The binder covered an exposed β-strand and the neighbouring helix and loop of the acetolactate synthase small subunit from Tamilnaduibacter salinus. This surface offered backbone hydrogen bonds along the strand edge and a nonpolar patch bordered by charged residues.

Target sequence: MTEFGHQHRFHCIMQDEPAAMERLCQVVRVRGFRLEALAMGRDAGRLTLAFTATGQRSPAMLQSQLEKLISVESVTCAPPESARQTA

Starting 90-residue minibinder: PPPRRFIIRLRRSGAAAESFLAVVLRLAHRLLRRGWEVLILFIPLSPDDPEDESYAERERELREAFDEALAAGRDEITVNLLFSADDDDQ

The two are predicted to dock like this:
Amino acid sequence: MTEFGHQHRFHCIMQDEPAAMERLCQVVRVRGFRLEALAMGRDAGRLTLAFTATGQRSPAMLQSQLEKLISVESVTCAPPESARQTA
Amino acid sequence: PPPRRFIIRLRRSGAAAESFLAVVLRLAHRLLRRGWEVLILFIPLSPDDPEDESYAERERELREAFDEALAAGRDEITVNLLFSADDDDQ
């Protein structure tokens, strides 16, 4: 049941600063996505974030917006399972 | 050994829950600097759930759980920032 759109999984590498995660979460919400879970870690002096968000808008659009944040070094979006079969 | 994990179950509710998220994220950052992994799970608000506006109590609960985890040396702690109207102790 997808009342709020499709679920998307993202992975981000961010600079280790206190407000980086707050800014990321604000962008996710402002762009019309709903956070479901955030898994956070720290590796090699960087913050790692894997999160799940639901929404009806393009996940590529969200990825592009997150990449514009100064603290964000990289963003990837996991493909849907069906996307693996389009090769 | 596997990284220690701090799990926060946070009620997904209106603007009050969003403003508290900033507090949660700042504590999470301190945990990350201490070598913890942090997982935040957003729990949907049930229609029967009471409205909860006591953020000082929730912040205190979170800080106490963190302090207890450090003192006890546990490798996984779960904190529920959800209040149920029904406790099993009653």
């Amino acid at each position: 049941m997808t009342e709020f759109g499709h679920q998307h999984r993202f992975h981000c590498i961010m600079q280790d600063e206190p407000a980086a995660m707050e800014r990321l979460c604000q962008v996710v919400r402002v762009r019309g996505f709903r956070l479901e879970a955030l898994a956070m870690g720290r590796d090699a002096g960087r913050l790692t974030l894997a999160f799940t968000a639901t929404g009806q808008r393009s996940p590529a659009m969200l990825q592009s917006q997150l990449e514009k944040l100064i603290s964000v070094e990289s963003v990837t979006c996991a493909p849907p399972e069906s996307a693996r079969q389009t090769a | 050994p596997p990284p220690r994990r701090f799990i926060i179950r946070l009620r997904r509710s209106g603007a009050a829950a969003e403003s508290f998220l900033a507090v949660v994220l700042r504590l999470a950052h301190r945990l990350l600097r201490r070598g913890w992994e942090v997982l935040i799970l957003f729990i949907p608000l049930s229609p029967d759930d009471p409205e909860d506006e006591s953020y000082a109590e929730r912040e205190r609960e979170l800080r106490e759980a963190f302090d207890e985890a450090l003192a006890a040396g546990r490798d996984e702690i779960t904190v529920n920032l959800l209040f149920s109207a029904d406790d099993d102790d009653q």

All structures and binding outcomes described here came from computation, and none was measured. Each candidate was made from the best design so far, called the parent, and compared with it.

Initially, the binder's second strand paired with the target's strand, with V38, I40 and F42 hydrogen bonding to the backbone of target M40, L38 and E36, respectively. Its first helix laid L25, A28, H29 and L32 over the patch around target M21 and M40.

For the R26->K + L32->K candidate, predicted affinity declined sharply. Both positions lay in the first helix. K26 rested against target P18, giving up the arginine's salt bridge to target E22. K32 still reached target M40 and G41 but lost M21, and binder V38 slipped off target M40. A charge probably suited this nonpolar patch poorly, although the two mutations were not separated.

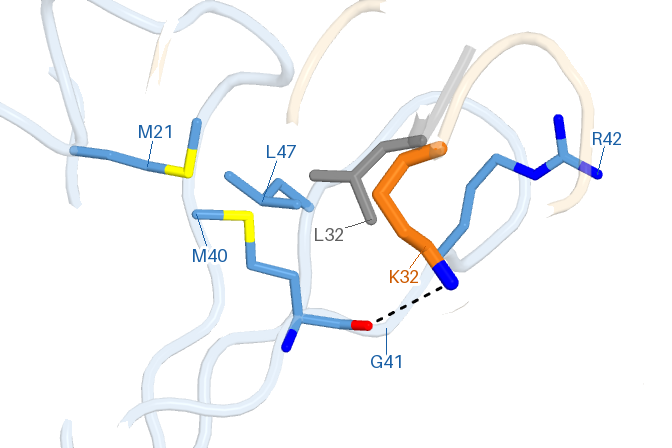
L32->K is shown with target M21, M40, G41, R42 and L47, with the old side chain gray, the new one orange and target residues blue. Only one of the repeated predictions is pictured each time, with dashes for its possible hydrogen bonds; the text follows the consensus of the predictions, so the two can differ.

The L41->M candidate was predicted to bind as well as the parent. In this second-strand position, leucine and methionine alike only grazed target E36 and A37, so exchanging one nonpolar side chain for another changed little.

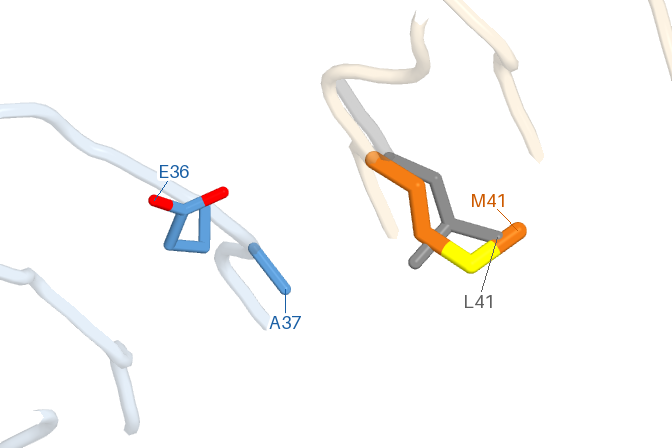
L41->M is shown beside target E36 and A37.

The binder bearing R12->E performed like the parent in the model. R12, in the first strand, had formed a salt bridge with target E36 and a hydrogen bond to the backbone of target L35, while lying against the similarly charged target R34. Glutamate kept none of these contacts. Relief of repulsion may have offset the lost bonds, or those bonds may have been worth little.

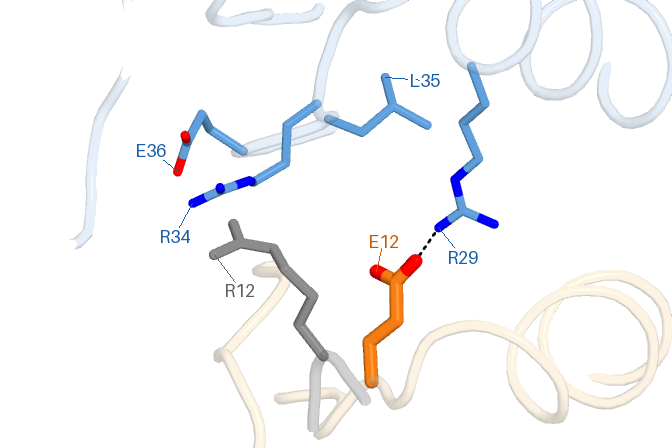
R12->E is shown with target R29, R34, L35 and E36.

With R26->Y + I40->K, predicted binding fell steeply. The binder could no longer be placed reliably on the target, leaving only the old contacts as a guide. Tyrosine could not reproduce the salt bridge from R26 to target E22, and lysine put a charge where I40 had met target M40 in the middle of the paired strand. Either mutation could have been responsible.

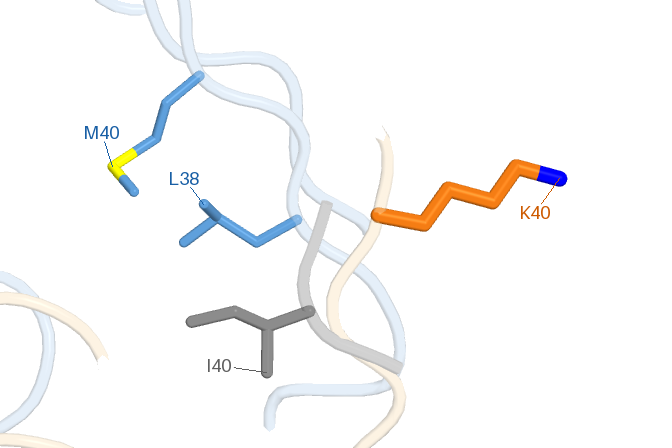
I40->K is shown near target L38 and M40.

The V38->S + F42->E candidate was modelled as a much worse binder than the parent. It too lacked a dependable bound arrangement. In the parent's second strand, V38 had touched target M40, and F42 had covered target L35, E36 and L38. The pair of mutations removed nonpolar surface at both ends of the pairing and may have brought a negative charge up to target E36.

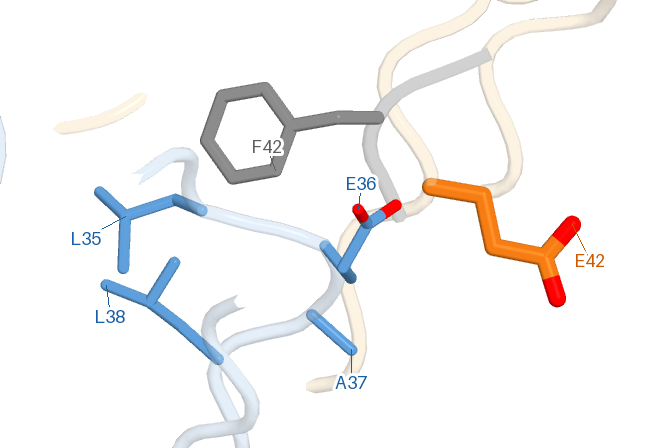
F42->E is shown with target L35, E36, A37 and L38, with the variant laid onto the earlier design's pose.

The binder bearing D52->P outperformed the parent in predicted binding. Neither residue at this loop position made lasting contact with the target, so contacts did not explain the gain. Proline restricts the backbone and may have steadied the loop. This candidate became the parent.

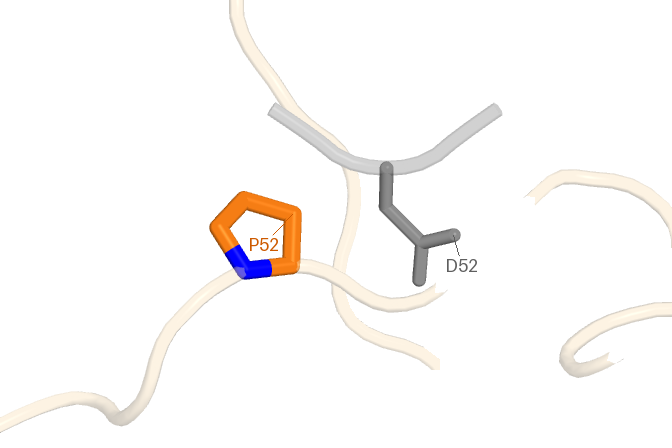
D52->P is shown with no target residue near enough to draw.

For L32->Q + I40->V, computed affinity declined. In the helix, Q32 hydrogen bonded to target D16 and R42 and touched target M40 and L47, but left M21. In the strand, the shorter V40 kept its backbone pairing and side-chain contact with target L38 but no longer reached target M40. Binder L25 and V38 also lost that methionine. The new polar bonds apparently did not repay the thinner nonpolar packing.

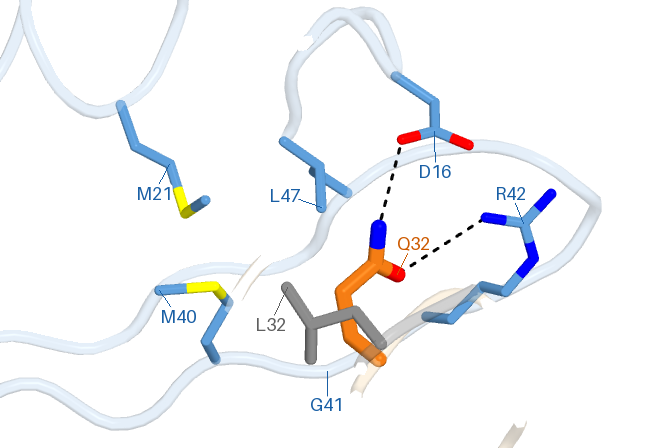
L32->Q is shown with target D16, M21, M40, G41, R42 and L47.

The L21->R + L25->I candidate was predicted to bind less well than the parent. In the first helix, L21 had rested against target C25, whereas arginine placed its positive charge near target R29. The β-branched I25 retained target M21 and E22 but lost C25 and M40. Repulsion and poorer packing were both plausible causes.

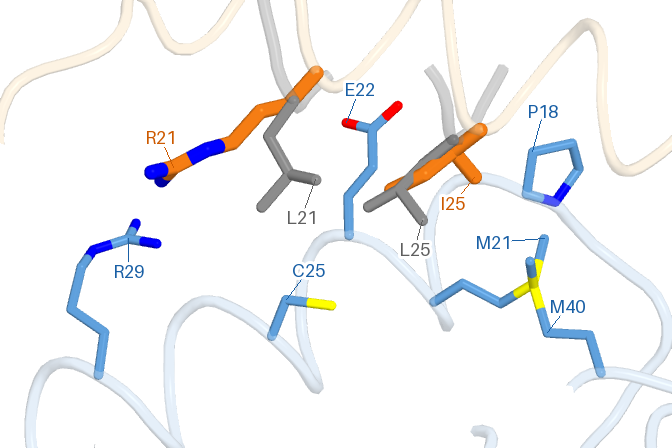
L21->R + L25->I is shown with target P18, M21, E22, C25, R29 and M40.

The binder bearing P50->L underperformed the parent in the calculation. This loop residue had no persistent contact with the target in either form. The loss may have reflected a more flexible loop once the proline ring was gone.

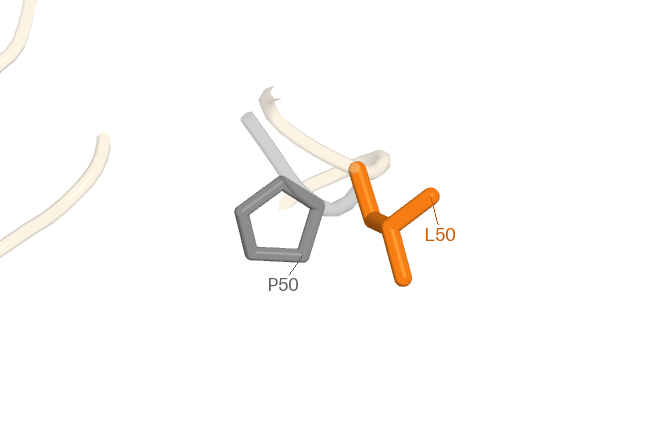
P50->L is shown with the old binder laid onto the new pose and no target residue near enough to draw.

For R12->Y, predicted affinity held steady. In this parent, the only interaction of R12 was its proximity to the positive target R34, which tyrosine just brushed. Small gains and losses of packing appeared elsewhere. Together with the glutamate result, this suggested that position 12 contributed little.

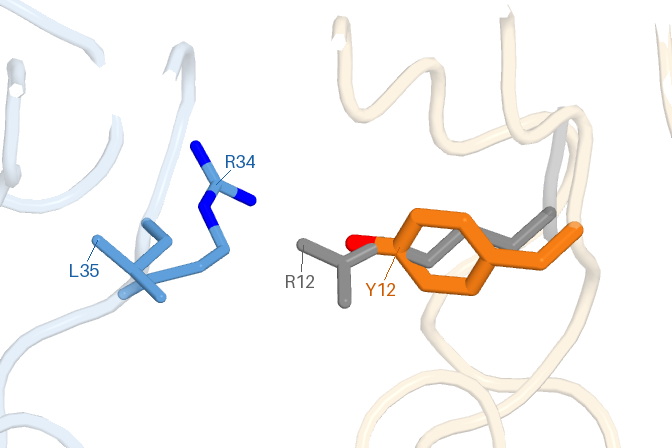
R12->Y is shown beside target R34 and L35.

The L70->V candidate was computed to be a worse binder than the parent. The position lay in the binder's second helix, with no regular target contact before or after, so the interface gave no explanation. Valine is smaller and less favorable in helices than leucine, and it may have supported the fold less well.

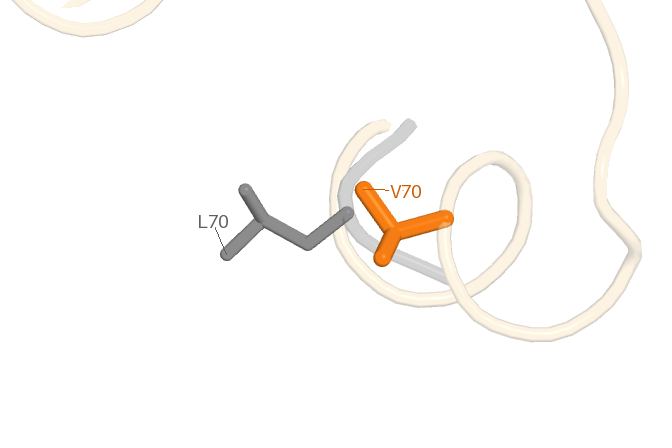
L70->V is shown with the old binder laid onto the new pose and no target residue close enough to include.

The binder bearing E18->R + F42->Y fell short of the parent in predicted binding. In the first helix, the salt bridge from E18 to target R29 gave way to two positive charges side by side. In the strand, Y42 preserved the backbone pairing and the contacts with target L35 and E36 but lost L38. The cost could not be assigned to either mutation alone.

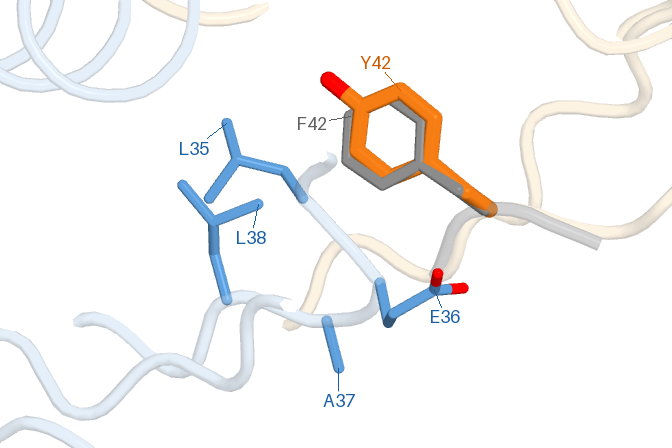
F42->Y is shown with target L35, E36, A37 and L38.

For R12->L + F42->H, modelled affinity dropped greatly. L12 made no sustained target contact. H42 remained paired with target E36 and hydrogen bonded to the backbone of target L35, but lost the phenyl ring's packing against target L35 and L38. Since position 12 had tolerated other substitutions, the smaller, more polar histidine was the likelier cause, though it was not tested alone.

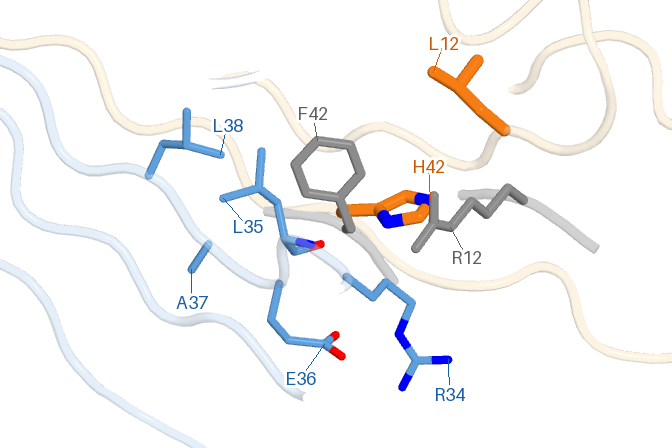
R12->L + F42->H is shown with target R34, L35, E36, A37 and L38.

The A16->V + E18->P candidate was predicted to be a better binder than the parent. Loop position 16 did not engage the target before or after. Binder P18 only skimmed target R29, so the gain came despite the loss of a salt bridge, and the contacts did not account for it. Proline often fits near the start of a helix and may have helped order this one, but valine could also have contributed. Both mutations were carried forward in the new parent.

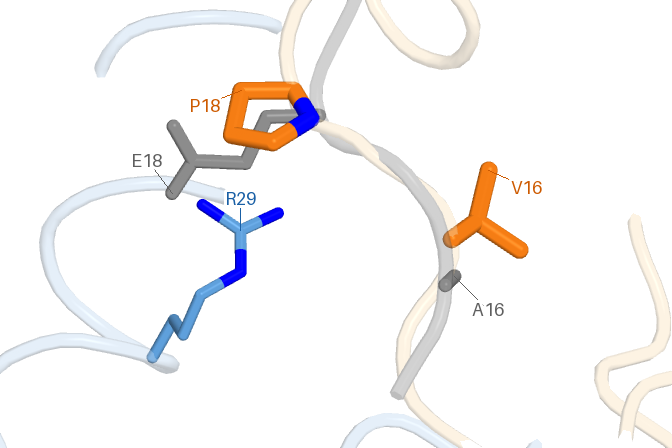
A16->V + E18->P is shown near target R29.

The binder bearing R11->L + N80->E matched the parent in computed binding. These positions, in the first and third strands, stayed clear of the target, consistent with the small effect of changing their charge.

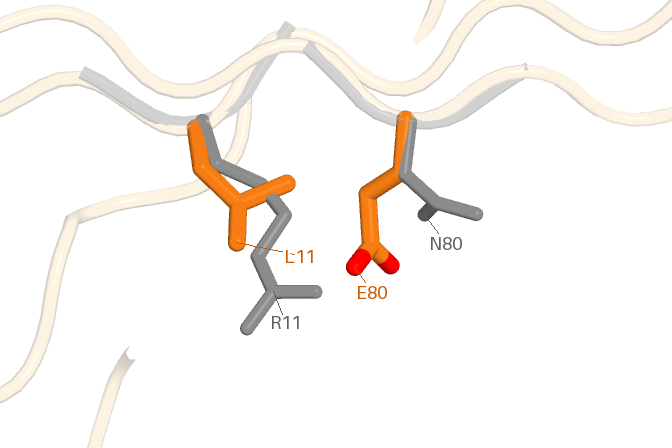
R11->L + N80->E is shown with no target residue near enough to draw.

For F42->T, predicted affinity declined. Threonine kept the strand pairing and added hydrogen bonds to the backbone and side chain of target E36, but lost the ring's packing against target L35 and E36. This single mutation isolated position 42 and suggested that broad nonpolar contact was worth more there than extra hydrogen bonds, in agreement with the earlier glutamate, tyrosine and histidine candidates.

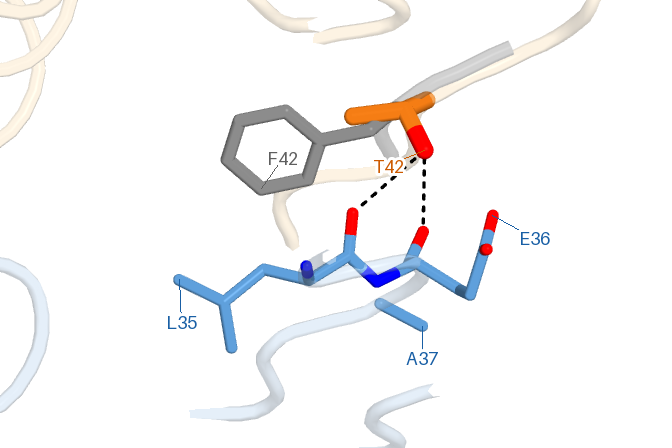
F42->T is shown with target L35, E36 and A37.

The best design overall carried A16->V + E18->P + D52->P. It was predicted to bind better than the starting design, with a confidently modelled interface.

Final sequence: PPPRRFIIRLRRSGAVAPSFLAVVLRLAHRLLRRGWEVLILFIPLSPDDPEPESYAERERELREAFDEALAAGRDEITVNLLFSADDDDQ

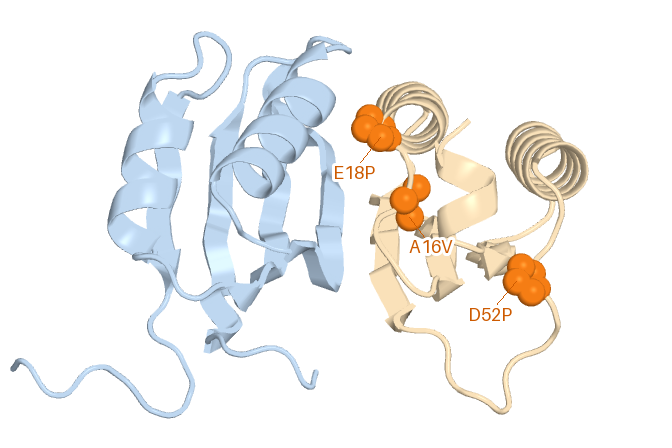
The final complex is shown with the target pale blue, the binder pale orange and the side chains that differ from the start as orange spheres.

For this target, the predictions favored a paired strand with nonpolar side chains: binder V38 against target M40, I40 against target L38 and M40, and F42 against target L35 and E36. Beside it, they favored a helix presenting L25, A28, H29 and L32 to the patch around target M21 and M40. At the rim, binder R26 formed a salt bridge with target E22, and H29 and R33 bonded to target D16. Apart from F42, these preferences rested on paired mutations or on contacts alone.

The predictions argued against polar or charged replacements at binder positions 32, 38, 40 and 42, even when they added hydrogen bonds, and against arginines facing target R29, where a salt bridge appeared dispensable. Binder position 12 accepted varied chemistry, and position 41 accepted methionine. Away from the main contacts, the predictions favored keeping L70, prolines at loop positions 50 and 52, and V16 together with P18, possibly because these held the binder in the shape that fitted the target.